# Mutating a nanobody against a DUF2282 domain-containing protein

The target is a DUF2282 domain-containing protein from Pseudomonadota.

Target sequence: MKSFSAGAFAIIGCFLTMAASTQVNAGDCIKNQDGNVVCGKGQCATDQYGKVLCAKEGGGAMRDQHGDVKCGVGYCATDDLGQLKCSAKAGGGAATDSNGKVKCLGGCQNARQQLCEAAR

Starting nanobody, numbered sequentially along the chain: QVQLAETGGGLVQPGGARTLSCAASESILPKSDVGWYRQAPGKPRELVAEIFIDGSTEYGDSLKGRFTISRDNAANTVNLQMNNLAPEDTALYYCNATYFLGDESPYYWGQGTQVTVSS

This is the structural model for those sequences.
């Protein structure tokens, strides 16, 4: 049988390998106040009233010191005064250093309640 | 070194109004998320209002729509308009700016301005 070449199969294999390396961008799923599982495209958190709010894909969600959930484009950390700072890059990390200051991949932005979505 | 300065505090009667202004020693505010915070004696610090670099705003829940944050490009300030003030609004008010500078985002706090509401 001609037409079946190692080159053609290798090309198909490369396509399958690239397709197999496609990551599923998993959101987050948590149990709400009613015991039901709800999900979001990014991280989820529960506010002081038991309401679940979630970030968009690649975003972080955290409950602030007042019990409100705020979200970021990327993941978030809390500074030494309780303010939430988030990476400006989707999927980007944030961490609090030993001086209580937040450093973020691609710079920090303040967390916003407006970047949160209701869980589904 | 960037310094933030708050002005506009002082004594005000109940039901009165006051505008606080936040200015920076360098021209950073147009590229900053800027927030007004307050702390009353014996209470934790709370967010009053925040204006983001894209112009969107968020407010603390306890303010009942009485406060408005805005940028004043002509004066190079971020202002907090406070209306219908009550004794529970008595606090030290500070501004905060998170300045977006590429891969770094330094942030600054002012020393605060006292607002006292009495009858």
């Amino acid at each position: 049988m001609k037409s079946f070449s190692a080159g053609a199969f290798a090309i198909i294999g490369c396509f399958l390998t690239m397709a197999a390396s496609t990551q599923v961008n998993a959101g987050d799923c948590i149990k709400n106040q009613d015991g039901n599982v709800v999900c979001g495209k990014g991280q989820c958190a529960t506010d002081q009233y038991g309401k679940v709010l979630c970030a968009k894909e690649g975003g972080g969600a955290m409950r602030d010191q007042h019990g409100d959930v705020k979200c970021g484009v990327g993941y978030c950390a809390t500074d030494d005064l309780g303010q939430l700072k988030c990476s400006a890059k989707a999927g980007g990390g944030a961490a609090t250093d030993s001086n209580g200051k937040v450093k973020c991949l691609g710079g920090c932005q303040n967390a916003r309640q407006q970047l949160c979505e209701a869980a589904r | 070194q960037v310094q933030l300065a708050e002005t506009g505090g002082g004594l005000v009667q109940p039901g009165g109004a006051r505008t606080l202004s936040c200015a920076a020693s360098e021209s950073i505010l147009p590229k900053s998320d800027v927030g007004w915070y307050r702390q009353a004696p014996g209470k934790p610090r709370e967010l009053v209002a925040e204006i983001f670099i894209d112009g969107s705003t968020e407010y603390g829940d306890s303010l009942k729509g009485r406060f408005t944050i805005s940028r004043d490009n002509a004066a190079n300030t971020v202002n907090l308009q406070m209306n219908n003030l009550a004794p529970e609004d008595t606090a030290l008010y500070y501004c905060n700016a998170t300045y977006f500078l590429g891969d770094e985002s330094p942030y600054y706090w002012g020393q605060g301005t006292q607002v006292t509401v009495s009858s």

Every structure and binding outcome here is a computed prediction, not a measurement.

Trial 1. We begin in the nanobody's CDR3 with F100H and S105T. F100 rests against the target's C108 and Q109, while S105 touches C108 and hydrogen-bonds to its backbone. The variant is predicted to bind far more weakly, and we keep the starting design. It has no reliable pose, so we cannot tell whether the more polar ring or the added methyl group is responsible.

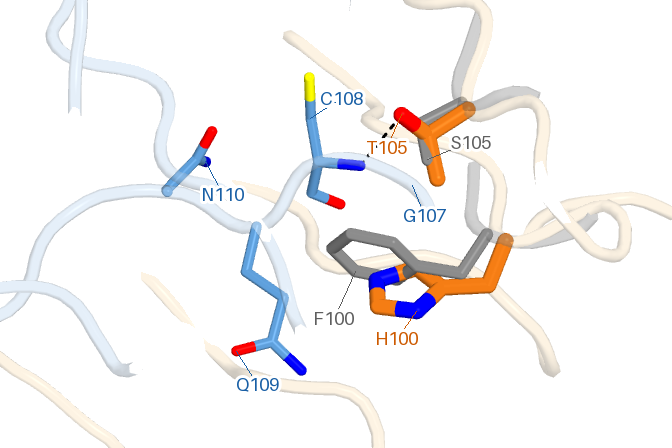
F100H and S105T beside target residues G107 to N110, with old side chains in gray, new ones in orange and the target's residues in blue. In every panel, a dashed line is a polar contact in that particular model; some don't hold up in repeat predictions, and the text doesn't count them.

Trial 2. Next come E58D in CDR2, and P106E and Y107T in CDR3. E58 lies along the target's R112, Q113 and Q114, hydrogen-bonding to the last two. P106 has no steady partner, and Y107 touches the target's K85, K101 and V102 backbone. Predicted binding is tighter, making this the best design so far. The pose shifts: D58 still holds both glutamines, E106 forms a salt bridge with K101, and T107 hydrogen-bonds to the target's D79 and K85 while touching L81. These new polar pairings may outweigh the bonds lost elsewhere, though we cannot credit any single mutation.

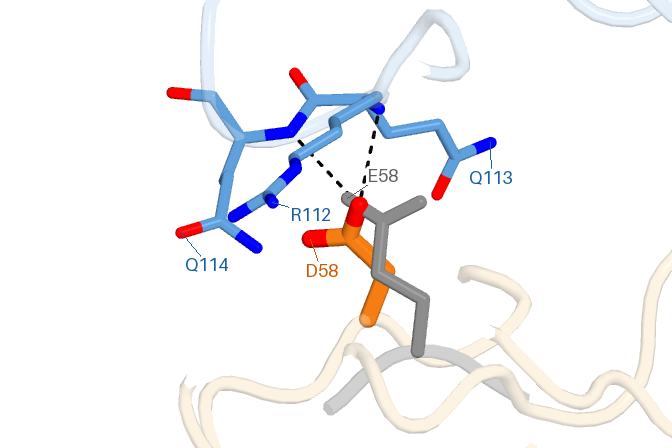
E58D with the target's R112, Q113 and Q114.

Trial 3. Now we try D33W in CDR1, Y59F in CDR2 and T98S in CDR3. D33 and T98 both hydrogen-bond to the target's N110, and Y59 only grazes its Q113. This combination is predicted to bind much more weakly and is dropped. No dependable pose emerges, but a bulky tryptophan could plausibly crowd the polar site around N110.

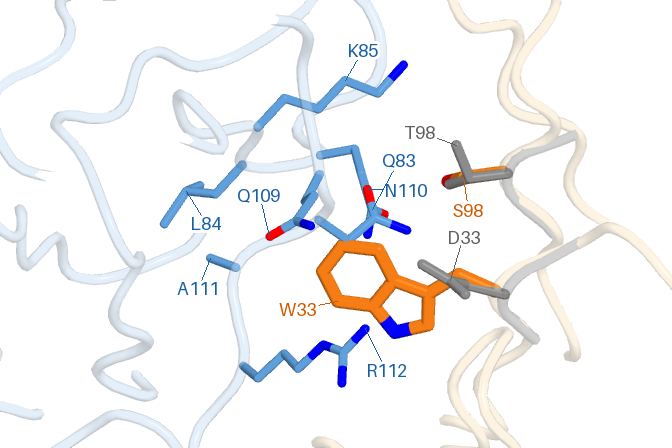
D33W and T98S, overlaid on the earlier pose, near the target's K85, N110 and R112.

Trial 4. Here we combine F52G and S56E in CDR2 with E106N in CDR3. F52 lies against the target's R112, S56 hydrogen-bonds to R112 and Q114, and E106 pairs with K101. The prediction is for far weaker binding, so we leave these behind. Without a trustworthy pose we can only infer a cause: glycine removes the ring beside the arginine, and asparagine gives up the charge facing the lysine.

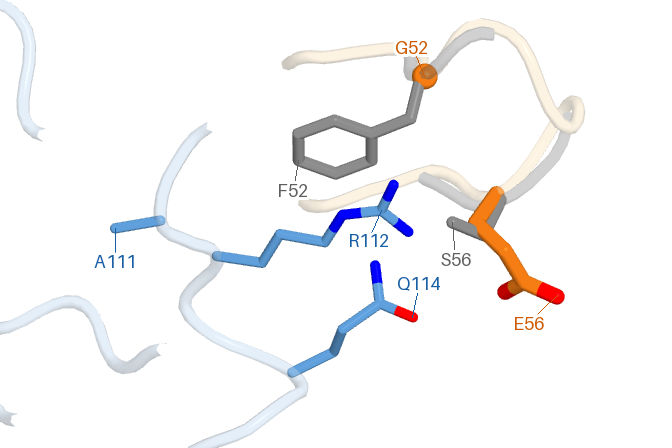
S56E and F52G, overlaid on the earlier pose, with the target's A111, R112 and Q114.

Trial 5. We return to T98S, this time alone. The nanobody's T98 both presses against the target's N110 and hydrogen-bonds to it. With serine, the design is predicted to bind more tightly and becomes the best design so far. S98 retains the hydrogen bond. Nearby, the nanobody's F100 gains contact with the target's C108 and N110, and its D103 forms a backbone-to-backbone bond with C104, although D33 loses its bond to N110. Removing a methyl group probably lets CDR3 settle against the target. This also points to D33W or Y59F as the trouble in trial 3.

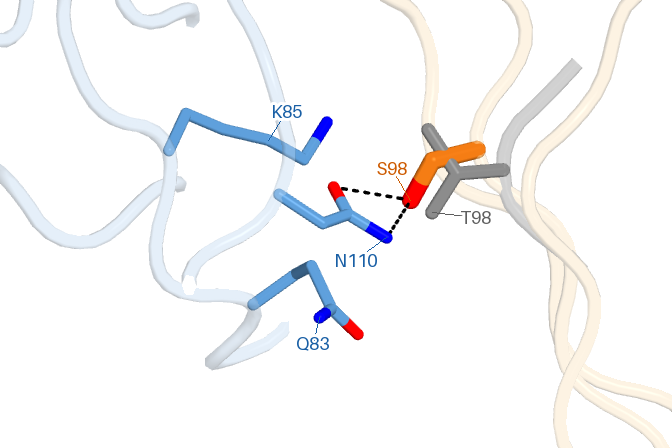
T98S among the target's Q83, K85 and N110.

Trial 6. E106D shortens the CDR3 acid that touches the target's K101 and forms a salt bridge with it. Predicted binding is about the same, and E106 stays. Aspartate still makes the bridge, presumably because the flexible lysine can meet an acid of either length.

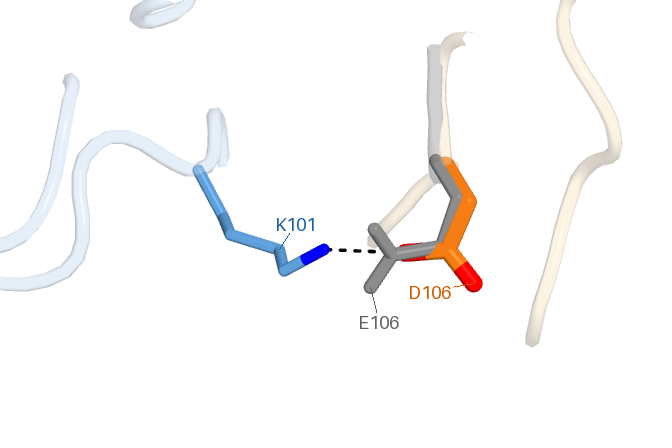
E106D with the target's K101.

Trial 7. Back in CDR2, we test F52L and D58M. F52 sits on the target's R112, while D58 hydrogen-bonds to the Q113 and Q114 backbone and to the Q114 side chain. The pair is predicted to bind far more weakly and is set aside. The pose is uncertain, but either loss could matter: leucine offers arginine no aromatic face, and methionine is a poor substitute for a carboxylate accepting hydrogen bonds.

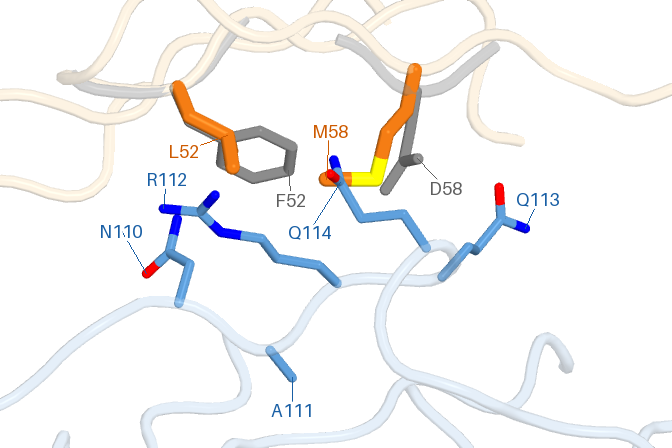
D58M and F52L, overlaid on the earlier pose, along target residues N110 to Q114.

Trial 8. We take D58T in CDR2 with G102Y and S105T in CDR3. D58 grips the target's Q113 and Q114, G102 brushes its G107 and C108, and S105 now hydrogen-bonds to K85. Much weaker binding is predicted, and we carry none of them forward. T58 bonds only to Q114, Y102 finds no steady partner, and T105 still bonds to K85. The nanobody's D103 also loses its bonds to the target's C104 and G107. Likely costs are the lost backbone grip at position 58 and a loop disturbed by replacing glycine.

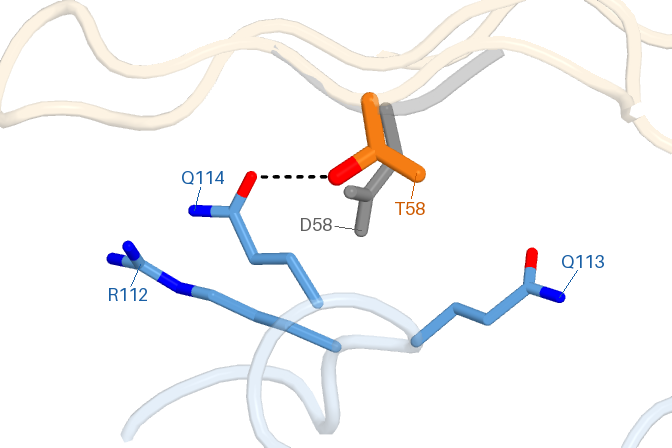
D58T with the target's R112, Q113 and Q114.

Trial 9. The mutations are V34T in CDR1 and F100Q in CDR3. V34 makes no steady contact, while F100 lies across the target's C108, Q109 and N110. This variant is predicted to bind more tightly, and it takes over as the best design so far. Q100 hydrogen-bonds to N110, and the nanobody's S105 gains contact with C108, though its N96 loses a bond to the target's Q83. An amide seems well suited to that asparagine. T34 still has no steady partner, but we cannot exclude an indirect contribution.

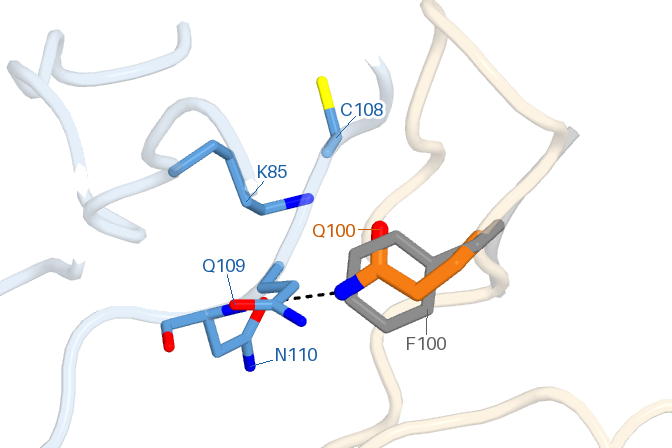
F100Q with the target's K85, C108, Q109 and N110.

Trial 10. Consider D54Y and Y59Q in CDR2, together with N96D in CDR3. D54 forms a salt bridge with the target's R112, whereas Y59 and N96 merely skim its Q113 and Q83, respectively. Predicted binding weakens sharply, and we discard the set. There is no convincing pose to inspect. Removing the acid opposite R112 is a natural suspect, although the other two mutations may contribute.

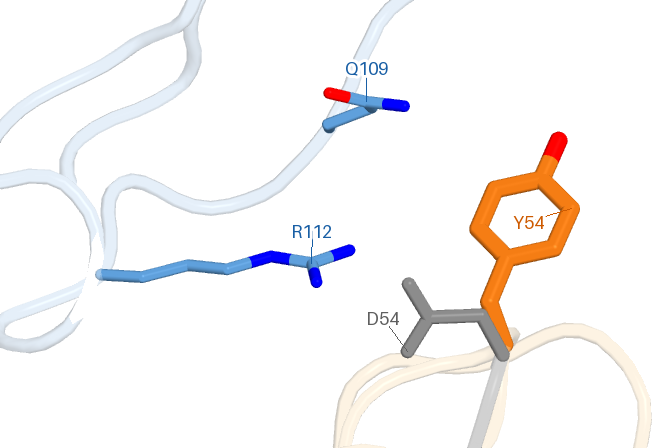
D54Y, overlaid on the earlier pose, near the target's Q109 and R112.

Trial 11. We pair D33Q in CDR1 with G102I in CDR3. D33 touches the target's N110 and hydrogen-bonds to its backbone, and G102 now bonds backbone to backbone with C108. The result is predicted to bind far more weakly, so both residues stay as they were. No clear pose is found. Branched isoleucine may restrict a backbone that needs glycine's freedom, or glutamine may be too long beside N110.

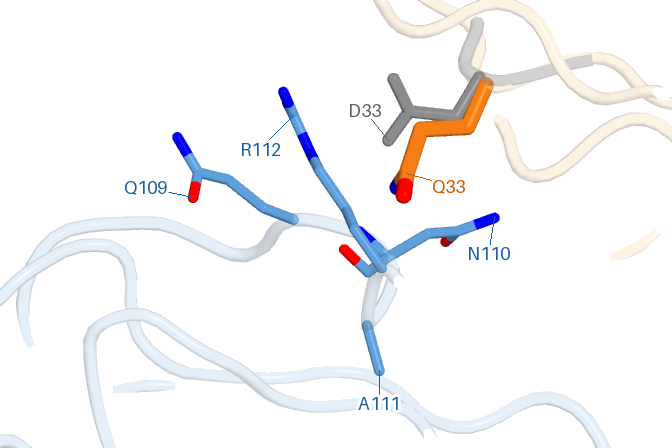
D33Q, overlaid on the earlier pose, beside target residues Q109 to R112.

Trial 12. Now come D58H and Y59L in CDR2, and Q100H in CDR3. D58 holds the backbone of the target's Q113 and Q114, Y59 lightly touches Q113, and Q100 bonds to N110. The design is predicted to bind more weakly and is not kept. H58 bonds to Q113 but loses the backbone bonds, and L59 has no steady contact. H100 preserves the N110 bond and rests on C108 and Q109, while the nanobody's G102 loses its bond to C108. Giving up the acid at position 58 may explain part of the decline.

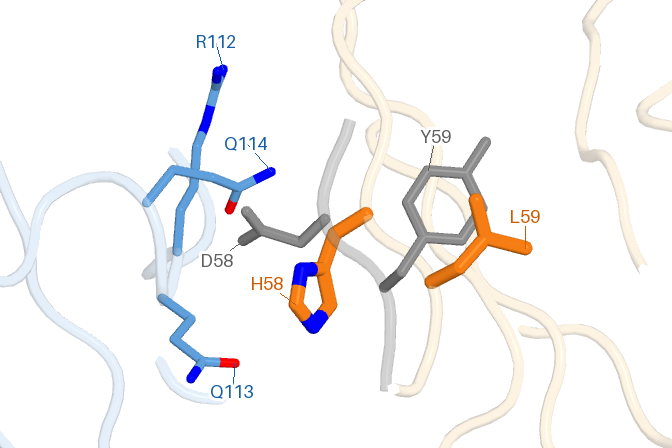
D58H and Y59L with the target's R112, Q113 and Q114.

Trial 13. S98H, by itself, replaces the CDR3 serine that hydrogen-bonds to the target's N110. Binding is predicted to be far weaker, and serine remains. The variant has no reliable pose, but we can compare three residues here: the predictions prefer serine to threonine and strongly disfavor histidine. That suggests room for a small hydroxyl side chain and little more.

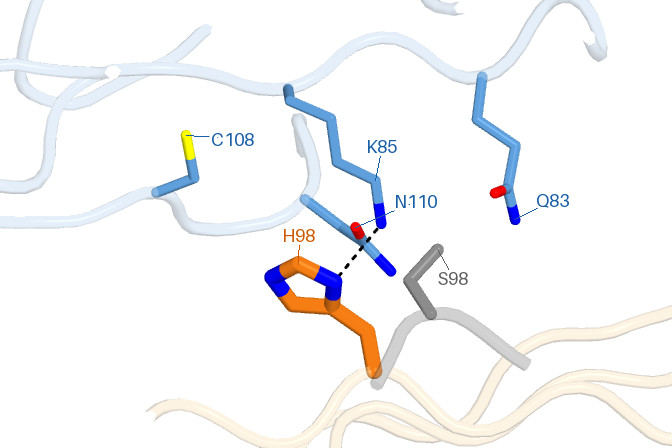
S98H, overlaid on the earlier pose, among the target's Q83, K85, C108 and N110.

Trial 14. We try F52Y in CDR2 and T107W in CDR3. F52 contacts the target's R112, while T107 hydrogen-bonds to its D79 and K85 and nestles against L81 and Q83. These are predicted to weaken binding greatly, and we keep neither. Y52 still touches R112 and adds Q114. W107 spreads over the target's Q65, L81, G82 and Q83 but loses both hydrogen bonds, and the nanobody's G102 and D103 lose their backbone pairing with C108 and C104. The large ring probably displaces CDR3, though F52Y is not tested separately.

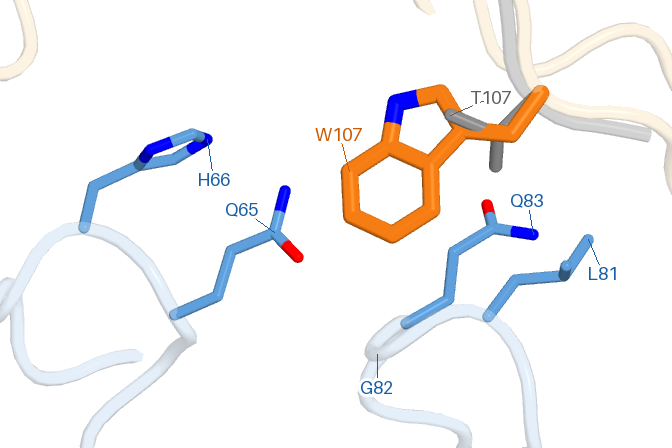
T107W, with the old nanobody overlaid on the new pose, near the target's Q65, H66, L81, G82 and Q83.

Trial 15. This time we use F52Q and Y59T in CDR2, with T107Q in CDR3. F52 leans on the target's R112, Y59 grazes Q113, and T107 links D79 and K85. Far weaker binding is predicted, leaving the best design so far unchanged. With no credible pose, the cause stays open. Position 52 loses its ring, and glutamine at 107 may overshoot the partners that threonine reaches.

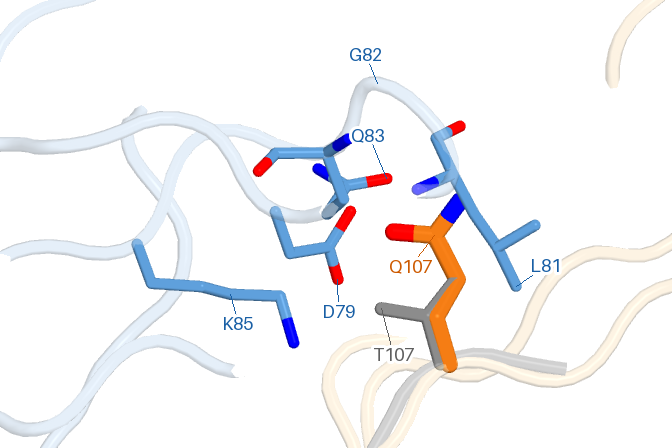
T107Q, overlaid on the earlier pose, with the target's D79, L81, Q83 and K85.

Trial 16. We combine D58E in CDR2 with Q100H in CDR3. D58 bonds to the target's Q113 and Q114, and Q100 to its N110. The variant is predicted to bind about as tightly as before and is not adopted. E58 keeps the backbone bonds and reaches R112, while H100 keeps the N110 bond. The nanobody's E50 gains a bond to N110, but both it and Y37 lose their links to the target's K70. Since histidine is tolerated at 100 here, the decline in trial 12 more likely comes from D58H or Y59L.

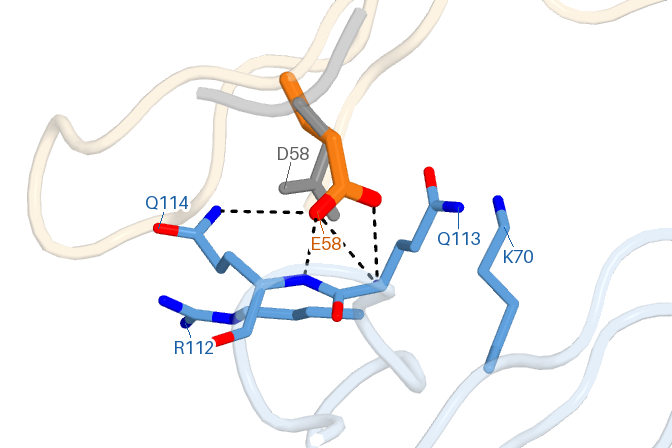
D58E with the target's K70, R112, Q113 and Q114.

Trial 17. D58E alone lengthens the CDR2 acid that holds the target's Q113 and Q114. Predicted binding hardly changes, so we keep D58. Glutamate preserves the hydrogen bonds and touches R112, and the nanobody's E50 again trades the target's K70 for N110. Either acid appears to serve, which suggests that the gain in trial 2 owes more to P106E, Y107T or both.

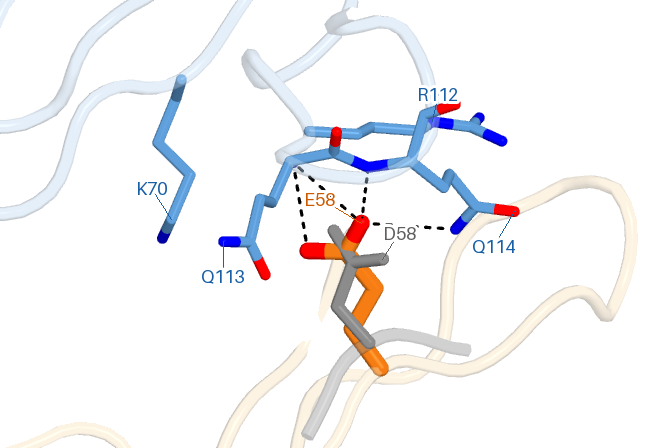
D58E as a single mutation, with the target's K70, R112, Q113 and Q114.

The best design overall comes from trial 9 and carries V34T, E58D, T98S, F100Q, P106E and Y107T. It is predicted to bind far more tightly than the starting nanobody, with a confidently modelled interface.

Final sequence: QVQLAETGGGLVQPGGARTLSCAASESILPKSDTGWYRQAPGKPRELVAEIFIDGSTDYGDSLKGRFTISRDNAANTVNLQMNNLAPEDTALYYCNASYQLGDESETYWGQGTQVTVSS

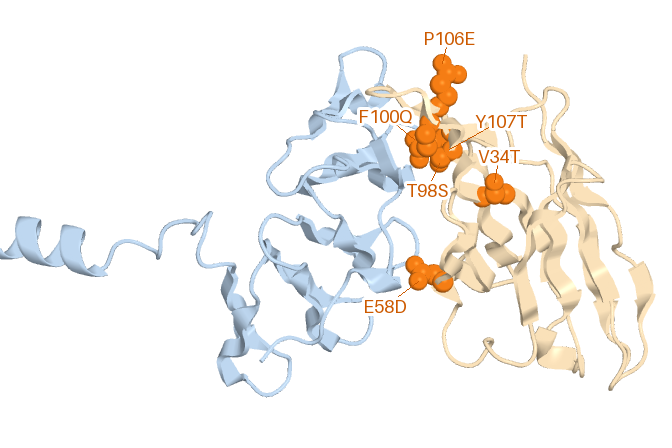
The whole final complex, with the target in pale blue, the nanobody in pale orange and the side chains that differ from the start as orange spheres.

So what does this target want? The predictions favor a largely polar surface that fits closely. In CDR2, they favor an acid of either length at position 58 for the target's Q113 and Q114 backbone, with F52, D54 and S56 gathered around its R112. Around the target's N110, they favor the nanobody's D33, a small serine at 98, and a hydrogen-bonding glutamine or histidine at 100.

Further along CDR3, the favored design pairs G102 and D103 with the backbone of the target's C108 and C104. Its E104 meets the target's K103, S105 meets K85, and T107 links D79 and K85, while either acid serves at 106. From the framework, Y37 and R45 touch the target's H66 and W109 rests on L81, and Y37 joins CDR2's E50 in holding K70.

The clearest thing to avoid is bulk at position 98. The predictions also disfavor variants that replace F52 or G102, remove the acids at 33, 54 or 58, or enlarge T107, although each of those lessons comes from mutations made in combination.